A protein surface that mixes charged side chains, exposed backbone and small hydrophobic patches poses an awkward chemical problem. A binder must cover the nonpolar parts while finding partners for the polar groups it strips of water. Here the surface belongs to a bacterial Rrf2 family transcriptional regulator, and the binder is an antibody Fv. Every structure and every effect on binding described here comes from computation, not experiment.

Target sequence: MKITTRSRYGTRLMVELALRWGGPPVQLGGIAKQGDLPVKYLEQLIIPLKRGGLIKSTRGPSGGYSLAYPPERITIWDIVKELEGTEGVAPCVADPMSCTKSRECPTRDVWTKVARAIEEQLTSIALSDLL

Starting design: VH: EVQLVQSGAEVKKPGSSVKVSCKASGGNSNNLRSNWVRQAPGQGLEWMGGIIVILGRTNYAQKFQGRVTITADESTSTAYMELSSLRSEDTAVYFCARRDPKENAASQIWGQGTMVTVSS VL: QSVLTQPPSASGTPGLRVTISCSGSSSKLARISVNWYQHLPGTAPKLLIHSQSYRPSGVPDRFSGSKSGTSASLAISGLQSEDEADYYCAARDYYKRVRVFGGGTKLTVL

Predicted starting complex, target first:
């Protein structure tokens, strides 16, 4: 699994939306100023988060973005999964056919266990736990 | 099977301080969030404050700001609430609560309560 | 921060439905998460409803919650004698990082 800058900034974006849960949709310009982040980068994070059903958009002059669920119902794993995909710590863990060595990669069991441990830890942390 | 066990009842004089402990027994040391709620005799529930252990961040109700300190010791799976400058109005049962890791809800697991009596 | 107002008492008939209201300031309640707690004397409070309408596992489905505008409601259908308790709404303001309880409603089952 890759836990990259995308996961860090994506989680920060989700925290900003969570802080405004139950209020009006939030515009990216405000989030960009608050977090000192380029709007273009936030737009790249929005696409997978929206596709994954974690945020929703509202059109119009009072539009913007909001969480699709209460912060208590969104895990950090849900966020990371949508931003980094399901490749896991190595390509052969997520897709056995992608192993560059052989179909019977000798270390695959180790990386499978690591990937499961990461998922379990991140699943145990709700977005609301960061507020 | 996680339980929160609080320290025993205390009798305190006005102007003193009390420190109530809340230990997770049989449990994991990973206490992500702990909240404190009290109930004075004949009164309703009152949130005092809480700590988010992973962030090291505390938040307090305005009424208790400056008098309450909430801390946690991850090595013993124990949270603490200290209330200073006690008054007779602080006589109450004090509860600790934390999130159930299997639920996405706040304050799911509760301690048994600690009676604190403030009298001269 | 906000005051949450509940009726101090309510009563209901076994087998029927009772509703307990919780109201606050219009703009603040619309923006916050509302929980409901059952409290029996001599015990710790029990969470019945979180995030307006979500029921934790182990809570009977005859307990339901809703929120509209400036008010939230707890409904208890199929009322039973053991439902006689104090009921509290509570708000969680994620932005201000505070929680507040309503004054509580003593439910009597007649």
């Amino acid at each position: 699994m890759k836990i990259t800058t995308r996961s860090r900034y994506g989680t920060r974006l989700m925290v900003e939306l969570a802080l405004r849960w139950g209020g009006p949709p939030v515009q990216l310009g405000g989030i960009a100023k608050q977090g000192d982040l380029p709007v273009k980068y936030l737009e790249q994070l929005i696409i997978p988060l929206k596709r994954g059903g974690l945020i929703k958009s509202t059109r119009g002059p009072s539009g913007g973005y909001s969480l699709a669920y209460p912060p208590e119902r969104i895990t950090i794993w849900d966020i990371v999964k949508e931003l980094e995909g399901t490749e896991g710590v190595a390509p052969c863990v997520a897709d056995p056919m992608s192993c560059t060595k052989s179909r019977e990669c000798p270390t695959r069991d180790v990386w499978t266990k690591v990937a499961r441990a990461i998922e379990e830890q991140l699943t145990s942390i709700a977005l609301s736990d960061l507020l | 099977e996680v339980q929160l066990v609080q320290s025993g009842a205390e009798v305190k004089k006005p102007g003193s301080s009390v420190k109530v402990s809340c230990k997770a027994s049989g449990g994991n040391s990973n206490n992500l969030r702990s909240n404190w709620v009290r109930q004075a005799p004949g009164q309703g529930l009152e949130w005092m404050g809480g700590i988010i252990v992973i962030l090291g961040r505390t938040n307090y109700a305005q009424k208790f700001q400056g008098r309450v300190t909430i801390t946690a010791d991850e090595s013993t799976s124990t949270a603490y609430m200290e209330l200073s400058s006690l008054r007779s109005e602080d006589t109450a049962v004090y509860f600790c609560a934390r999130r159930d890791p299997k639920e996405n809800a706040a304050s799911q697991i509760w301690g048994q309560g600690t009676m604190v009596t403030v009298s001269s | 921060q906000s005051v949450l107002t509940q009726p101090p008492s309510a009563s209901g008939t076994p087998g029927l439905r009772v509703t307990i209201s919780c109201s606050g300031s219009s703009s603040k309640l619309a923006r916050i998460s509302v929980n409901w707690y059952q409290h029996l004397p001599g015990t710790a409070p029990k969470l019945l409803i979180h995030s307006q309408s979500y029921r934790p596992s182990g809570v009977p489905d005859r307990f339901s919650g809703s929120k509209s505008g400036t008010s939230a409601s707890l409904a208890i259908s199929g009322l039973q004698s053991e439902d006689e308790a104090d009921y509290y709404c509570a708000a969680r303001d994620y932005y201000k990082r505070v929680r507040v309880f309503g004054g509580g409603t003593k439910l009597t089952v007649l």

Numbering runs sequentially along each chain rather than following an antibody scheme. At the start, heavy-chain R99 forms a salt bridge with target D129, while light-chain S51, R92 and Y94 make polar contacts with target E72. Each mutant is built from and compared with the reference, the best design so far.

## Mutant 1

Heavy-chain R33M with light-chain S51Y and Y94N gives a large predicted loss. In the reference, light-chain S51 and Y94 hydrogen-bond to target E72, and the tyrosine also covers target L19, W21, P71 and L131. Heavy-chain R33 is peripheral. The mutant cannot be placed reliably, so its contacts are unknown and no single substitution can be blamed.

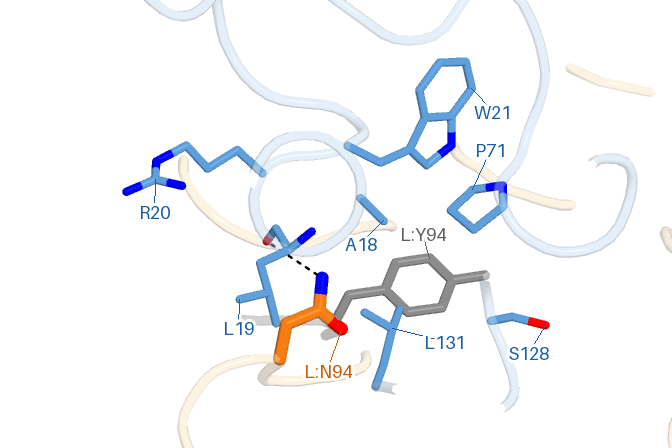
Light-chain Y94N near target L19, W21, P71 and L131, with the old side chain gray, the new one orange and target residues blue. Throughout, dashed lines are the polar contacts of just the one model drawn; the description keeps to bonds found in a majority of the models.

## Mutant 2

Light-chain R97L alone causes a large predicted loss. This CDR-L3 arginine only grazes target L19 and L131, and the leucine version yields no trustworthy complex. Such faint contacts do not explain the result, although the arginine's charge or reach may matter.

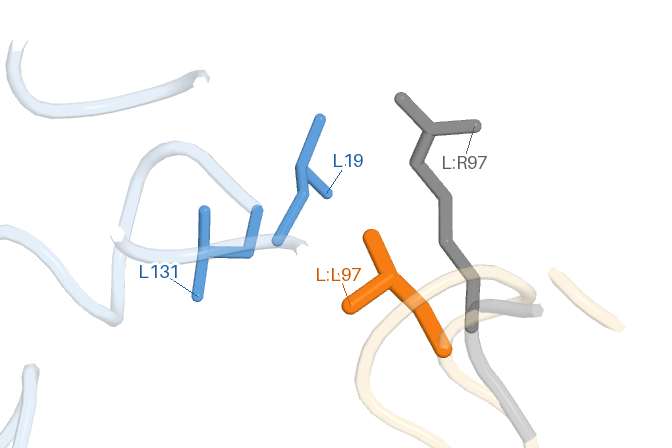
Light-chain R97L, overlaid on the reference pose, beside target L19 and L131.

## Mutant 3

Heavy-chain R57I with light-chain Y54L leaves predicted binding about the same. Heavy-chain position 57 stays marginal, while the light-chain leucine keeps the tyrosine's contact with target P70 but not R73. The binder shifts, gaining heavy-chain contacts with target S124 and losing the salt bridge from heavy-chain R99 to target D129. These changes may offset each other, and the reference stands.

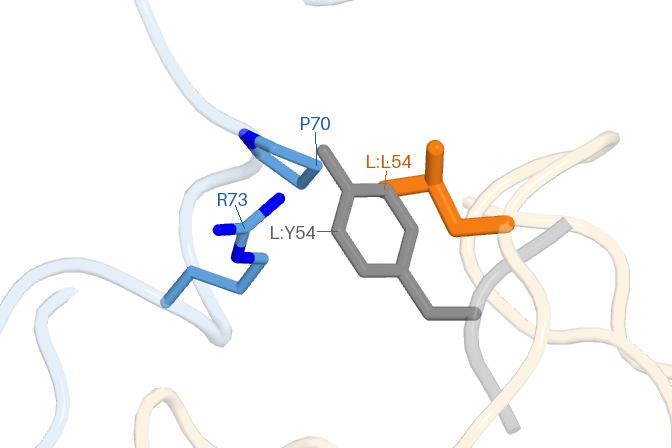
Light-chain Y54L beside target P70 and R73.

## Mutant 4

On its own, light-chain Y54D makes no appreciable difference to predicted binding. In CDR-L2, a ring lying against target P70 and R73 gives way to a salt bridge with R73. An exposed ion pair often gains little over hydration, which may explain the even trade. The substitution is not kept.

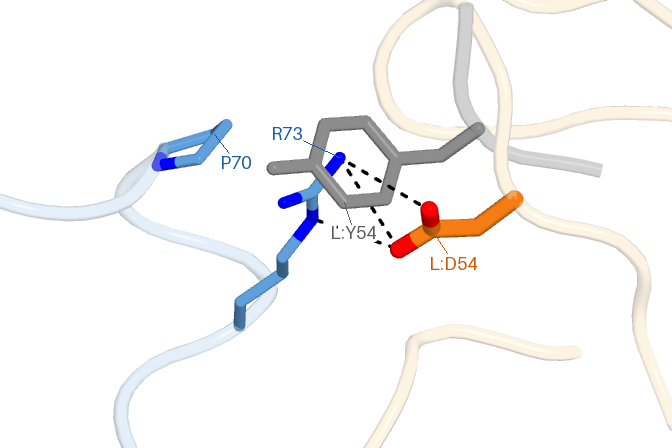
Light-chain Y54D with target P70 and R73.

## Mutant 5

Combining heavy-chain R33I and R57M with light-chain H50E brings a predicted loss. The arginines sit at the fringe of target residues 128 to 131, and the framework histidine lies near target E72 and R73. Removing positive charge and adding negative charge could be unfavorable near target D129 and E72, but there is no dependable model of this complex to check.

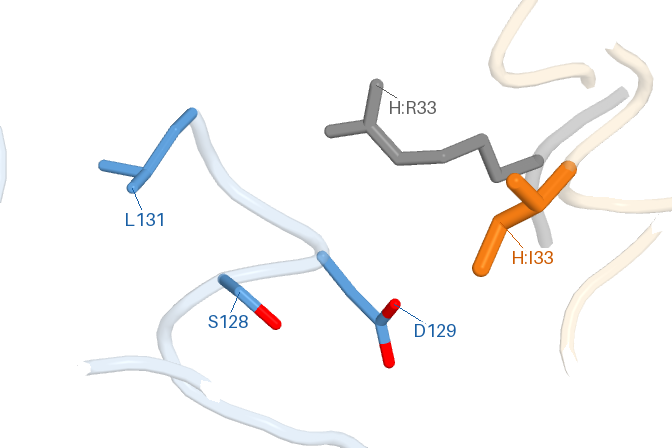
Heavy-chain R33I, overlaid on the reference pose, near target S128, D129 and L131.

## Mutant 6

With heavy-chain L55F and light-chain Y54F, predicted binding is essentially unchanged. The heavy-chain phenylalanine rests against target L130, which leucine only brushed, and the light-chain one retains target R73 but leaves P70. Neither is kept. Light-chain position 54 appears permissive, having accepted aliphatic, acidic and aromatic replacements.

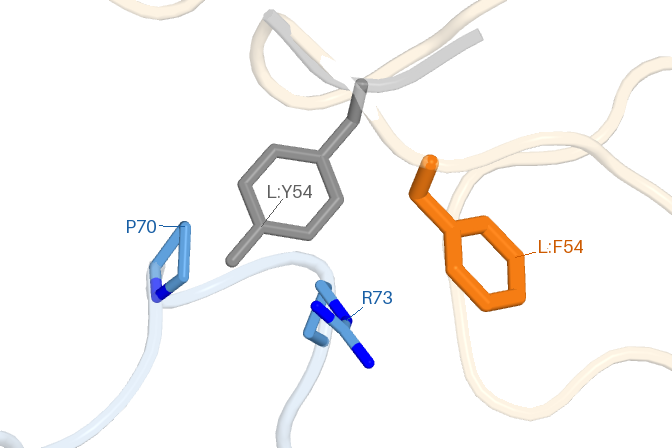
Light-chain Y54F next to target P70 and R73.

## Mutant 7

Heavy-chain I54L and A105L with light-chain Y94K produce a predicted gain. In CDR-H3, the alanine had no persistent contact, whereas leucine reaches target S124, I125 and A126. In CDR-H2, L54 settles against target I125, which isoleucine only skimmed. The light-chain lysine keeps target L19 but gives up the tyrosine's other contacts.

The binder also shifts, letting heavy-chain N31 and R33 hydrogen-bond to the backbone of target S124. Burying the nonpolar patch around target I125 is a plausible source of the gain, though the credit cannot be divided. All three substitutions enter the reference.

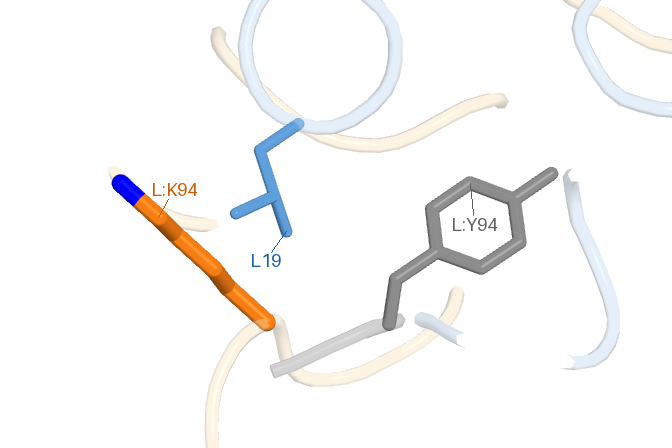
Light-chain Y94K beside target L19, with the old binder overlaid on the new pose.

## Mutant 8

A predicted gain follows from heavy-chain R33N with light-chain I32L. The CDR-H1 asparagine preserves the arginine's hydrogen bond to the backbone of target S124 but drops its salt bridge with D129. Light-chain position 32 makes no lasting contact either way. Elsewhere, heavy-chain N104 gains a hydrogen bond to target D78, while heavy-chain N31 loses its bonds to S124. A compact polar side chain may let the neighboring loops seat better. Both substitutions are carried forward.

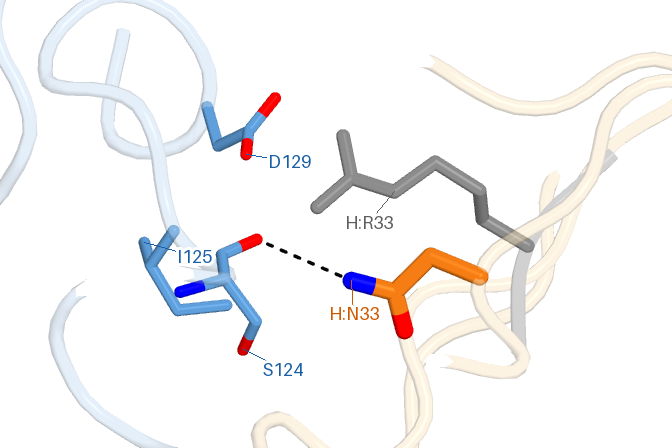
Heavy-chain R33N with target S124, I125 and D129.

## Mutant 9

Heavy-chain N104D and L105A with light-chain R92K lead to a predicted loss. The aspartate forms a salt bridge with target R73 but abandons the asparagine's hydrogen bonds to the R73 backbone and D78. Unlike an amide, a carboxylate normally cannot donate a hydrogen bond, and it would repel D78. The alanine contacts target R73 instead of the patch around I125, and the lysine loses the arginine's bonds to the backbone of target S128 and L131. Any of these could contribute.

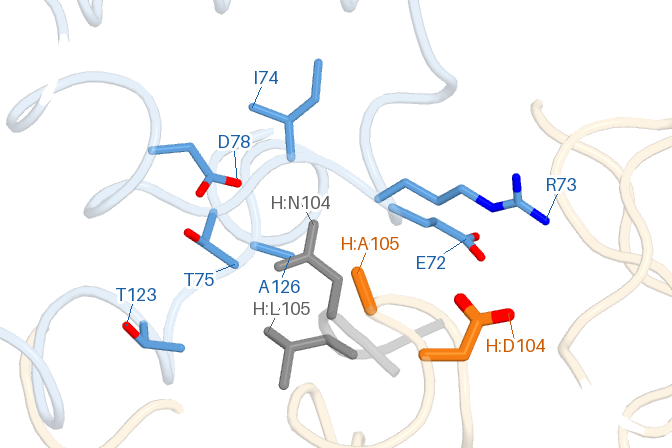
Heavy-chain L105A and N104D near target R73, T75, D78 and A126.

## Mutant 10

Pairing heavy-chain R99I with light-chain Y54F results in a large predicted loss. No reliable complex emerges, but isoleucine cannot reproduce the arginine's salt bridge with target D129. Because light-chain Y54F was tolerated in mutant 6, the heavy-chain substitution is the likelier cause, although it is not tested alone.

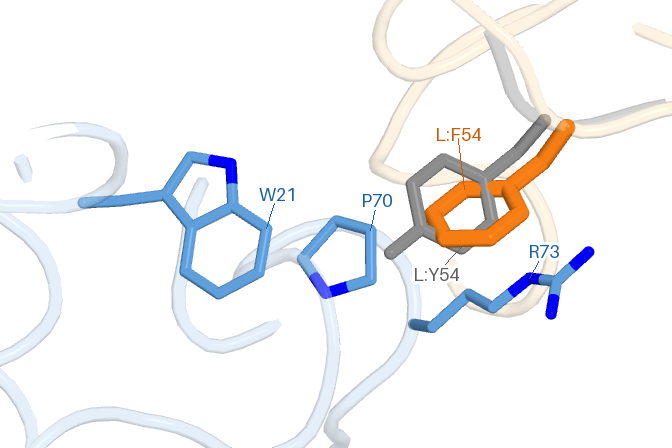
Light-chain Y54F, overlaid on the reference pose, near target W21, P70 and R73.

## Mutant 11

The single substitution light-chain R99S yields a predicted gain. Neither side chain at this CDR-L3 position stays in contact with the target, so the effect is presumably indirect. Light-chain S33 and H50 now lie against target E72, light-chain S51 switches its hydrogen bond from target E72 to R73, and light-chain Y54 leaves target P70. Removing a bulky charge may let the light-chain loops resettle. The serine joins the reference.

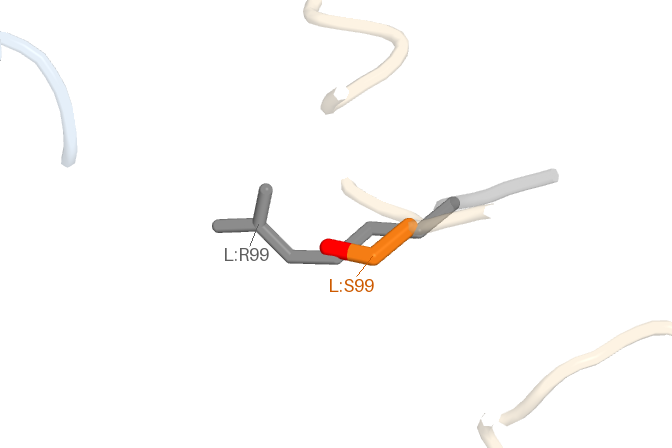
Light-chain R99S, with no target residue close enough to be drawn.

## Mutant 12

Heavy-chain L55A and R57P with light-chain S51Y incur a large predicted loss. The alanine gives up close contact with target L130, and the proline cannot replace the arginine's hydrogen bond to the backbone of target D129. The tyrosine bonds to target W21 instead of R73 and lies against P70 and E72. Heavy-chain N104 also loses target D78, and L105 loses target S124 and I125. New contacts around target E120 and Q121 apparently fail to compensate.

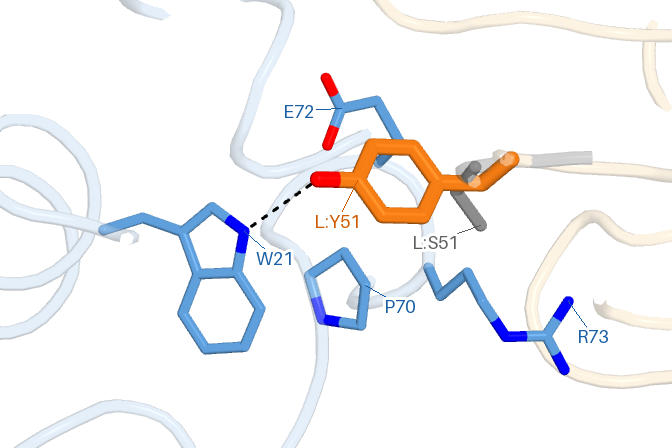
Light-chain S51Y among target W21, P70, E72 and R73.

## Mutant 13

For heavy-chain N28D with light-chain R97L, the outcome is a large predicted loss. In the reference, the asparagine hydrogen-bonds to target E120 and the arginine to the backbone of target L131. The mutant has no credible placement. An aspartate could repel E120, but light-chain R97L was damaging by itself in mutant 2 and may suffice here.

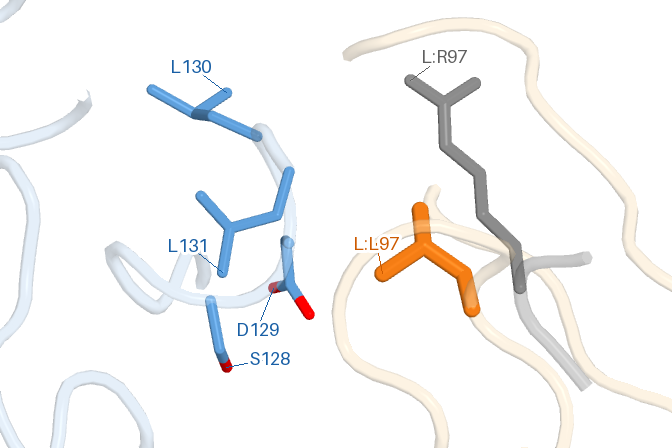
Light-chain R97L, overlaid on the reference pose, beside target S128 to L131.

## Mutant 14

Heavy-chain N33R and L105R together give a large predicted loss. R105 leaves the patch that leucine covered and lies against target R73, bringing like charges together. R33 bonds to the backbone of target S128 and L131 instead of S124. The binder shifts, and heavy-chain I52, L54 and R57 each lose a contact. Repulsion and lost nonpolar burial are both plausible causes.

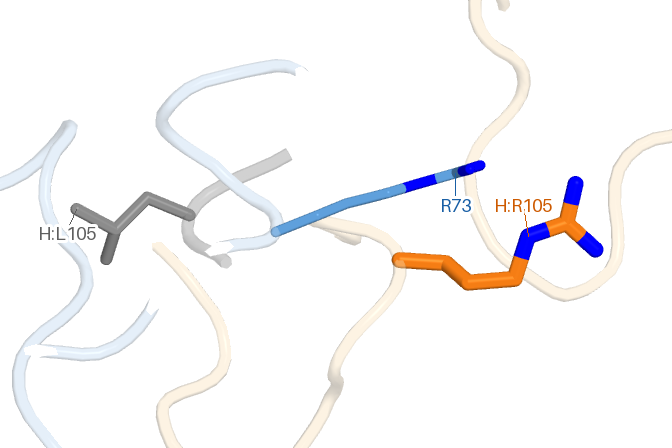
Heavy-chain L105R beside target R73, with the old binder overlaid on the new pose.

## Mutant 15

A large predicted loss accompanies heavy-chain L105A with light-chain R92K and K94Y. The tyrosine recovers contacts with target E72 and L131 but loses the lysine's hydrogen bond to the backbone of target L19. The alanine cannot span target T75 and S124 to A126, and light-chain K92 no longer bonds to the backbone of target S128. L105A and R92K also occur together in mutant 9, which casts suspicion on the pair without separating them.

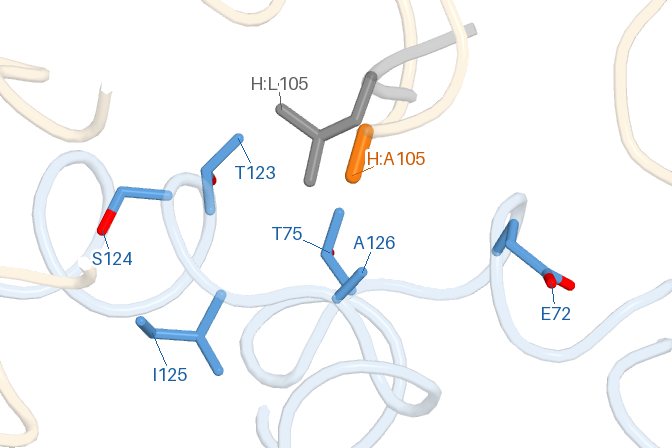
Heavy-chain L105A near target T75, S124, I125 and A126.

## Mutant 16

Heavy-chain L54F with light-chain R31V shows a large predicted loss. Phenylalanine keeps the leucine's contact with target I125 but not Q121, and heavy-chain N33 loses its bond to the backbone of target S124. The light-chain arginine only brushed target W21, and valine makes no persistent contact. The rigid ring may fit poorly, though the removed charge could also matter.

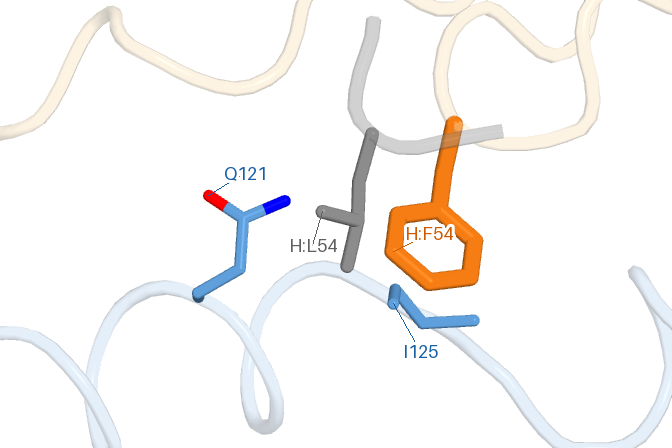
Heavy-chain L54F against target Q121 and I125.

## Mutant 17

Heavy-chain N31K and N104G register a large predicted loss. The lysine makes closer contact with target S124, but glycine forfeits the asparagine's hydrogen bonds to target D78 and the R73 backbone. Neighboring heavy-chain L105 also loses target T75. Missing bonds and a more flexible CDR-H3 offer a likely explanation, although the lysine's share is unknown.

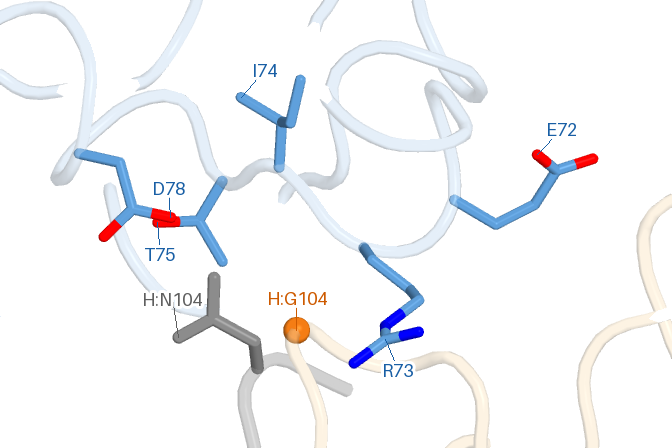
Heavy-chain N104G near target E72 to T75 and D78.

## What this target wants

The best design is mutant 11, carrying heavy-chain R33N, I54L and A105L with light-chain I32L, Y94K and R99S. It shows a large predicted gain over the start, with moderate confidence in the modelled interface.

Final design: VH: EVQLVQSGAEVKKPGSSVKVSCKASGGNSNNLNSNWVRQAPGQGLEWMGGIIVLLGRTNYAQKFQGRVTITADESTSTAYMELSSLRSEDTAVYFCARRDPKENLASQIWGQGTMVTVSS VL: QSVLTQPPSASGTPGLRVTISCSGSSSKLARLSVNWYQHLPGTAPKLLIHSQSYRPSGVPDRFSGSKSGTSASLAISGLQSEDEADYYCAARDKYKRVSVFGGGTKLTVL

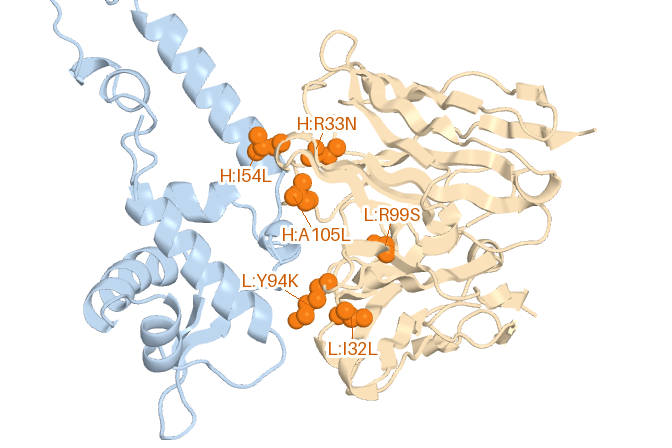
The final complex, with the target pale blue, the binder pale orange and side chains that differ from the start as orange spheres.

The predictions favor aliphatic cover for the target's nonpolar patches: leucines at heavy-chain 54 and 105 around target I125, and another at heavy-chain 55 against target L130. Around them, they favor neutral amides, with heavy-chain N28 facing target E120, N33 the target S124 backbone, and N104 target D78 and the R73 backbone.

Positive side chains suit the end of the target chain. Heavy-chain R99 pairs with target D129, while heavy-chain R57 and light-chain R92 and R97 bond to the backbone of target D129, S128 and L131, respectively. Light-chain K94 does the same at target L19. Small serines at light-chain 33 and 51 serve target E72 and R73, light-chain 54 tolerates variety, and light-chain 99 favors serine over arginine despite making no direct contact.

The clearest substitution to avoid is light-chain R97L. With less certainty, because the changes come in combinations, the predictions also disfavor removing heavy-chain R99, shrinking or charging L105, putting a ring at heavy-chain 54, and placing like charges near target R73, D78 or E120.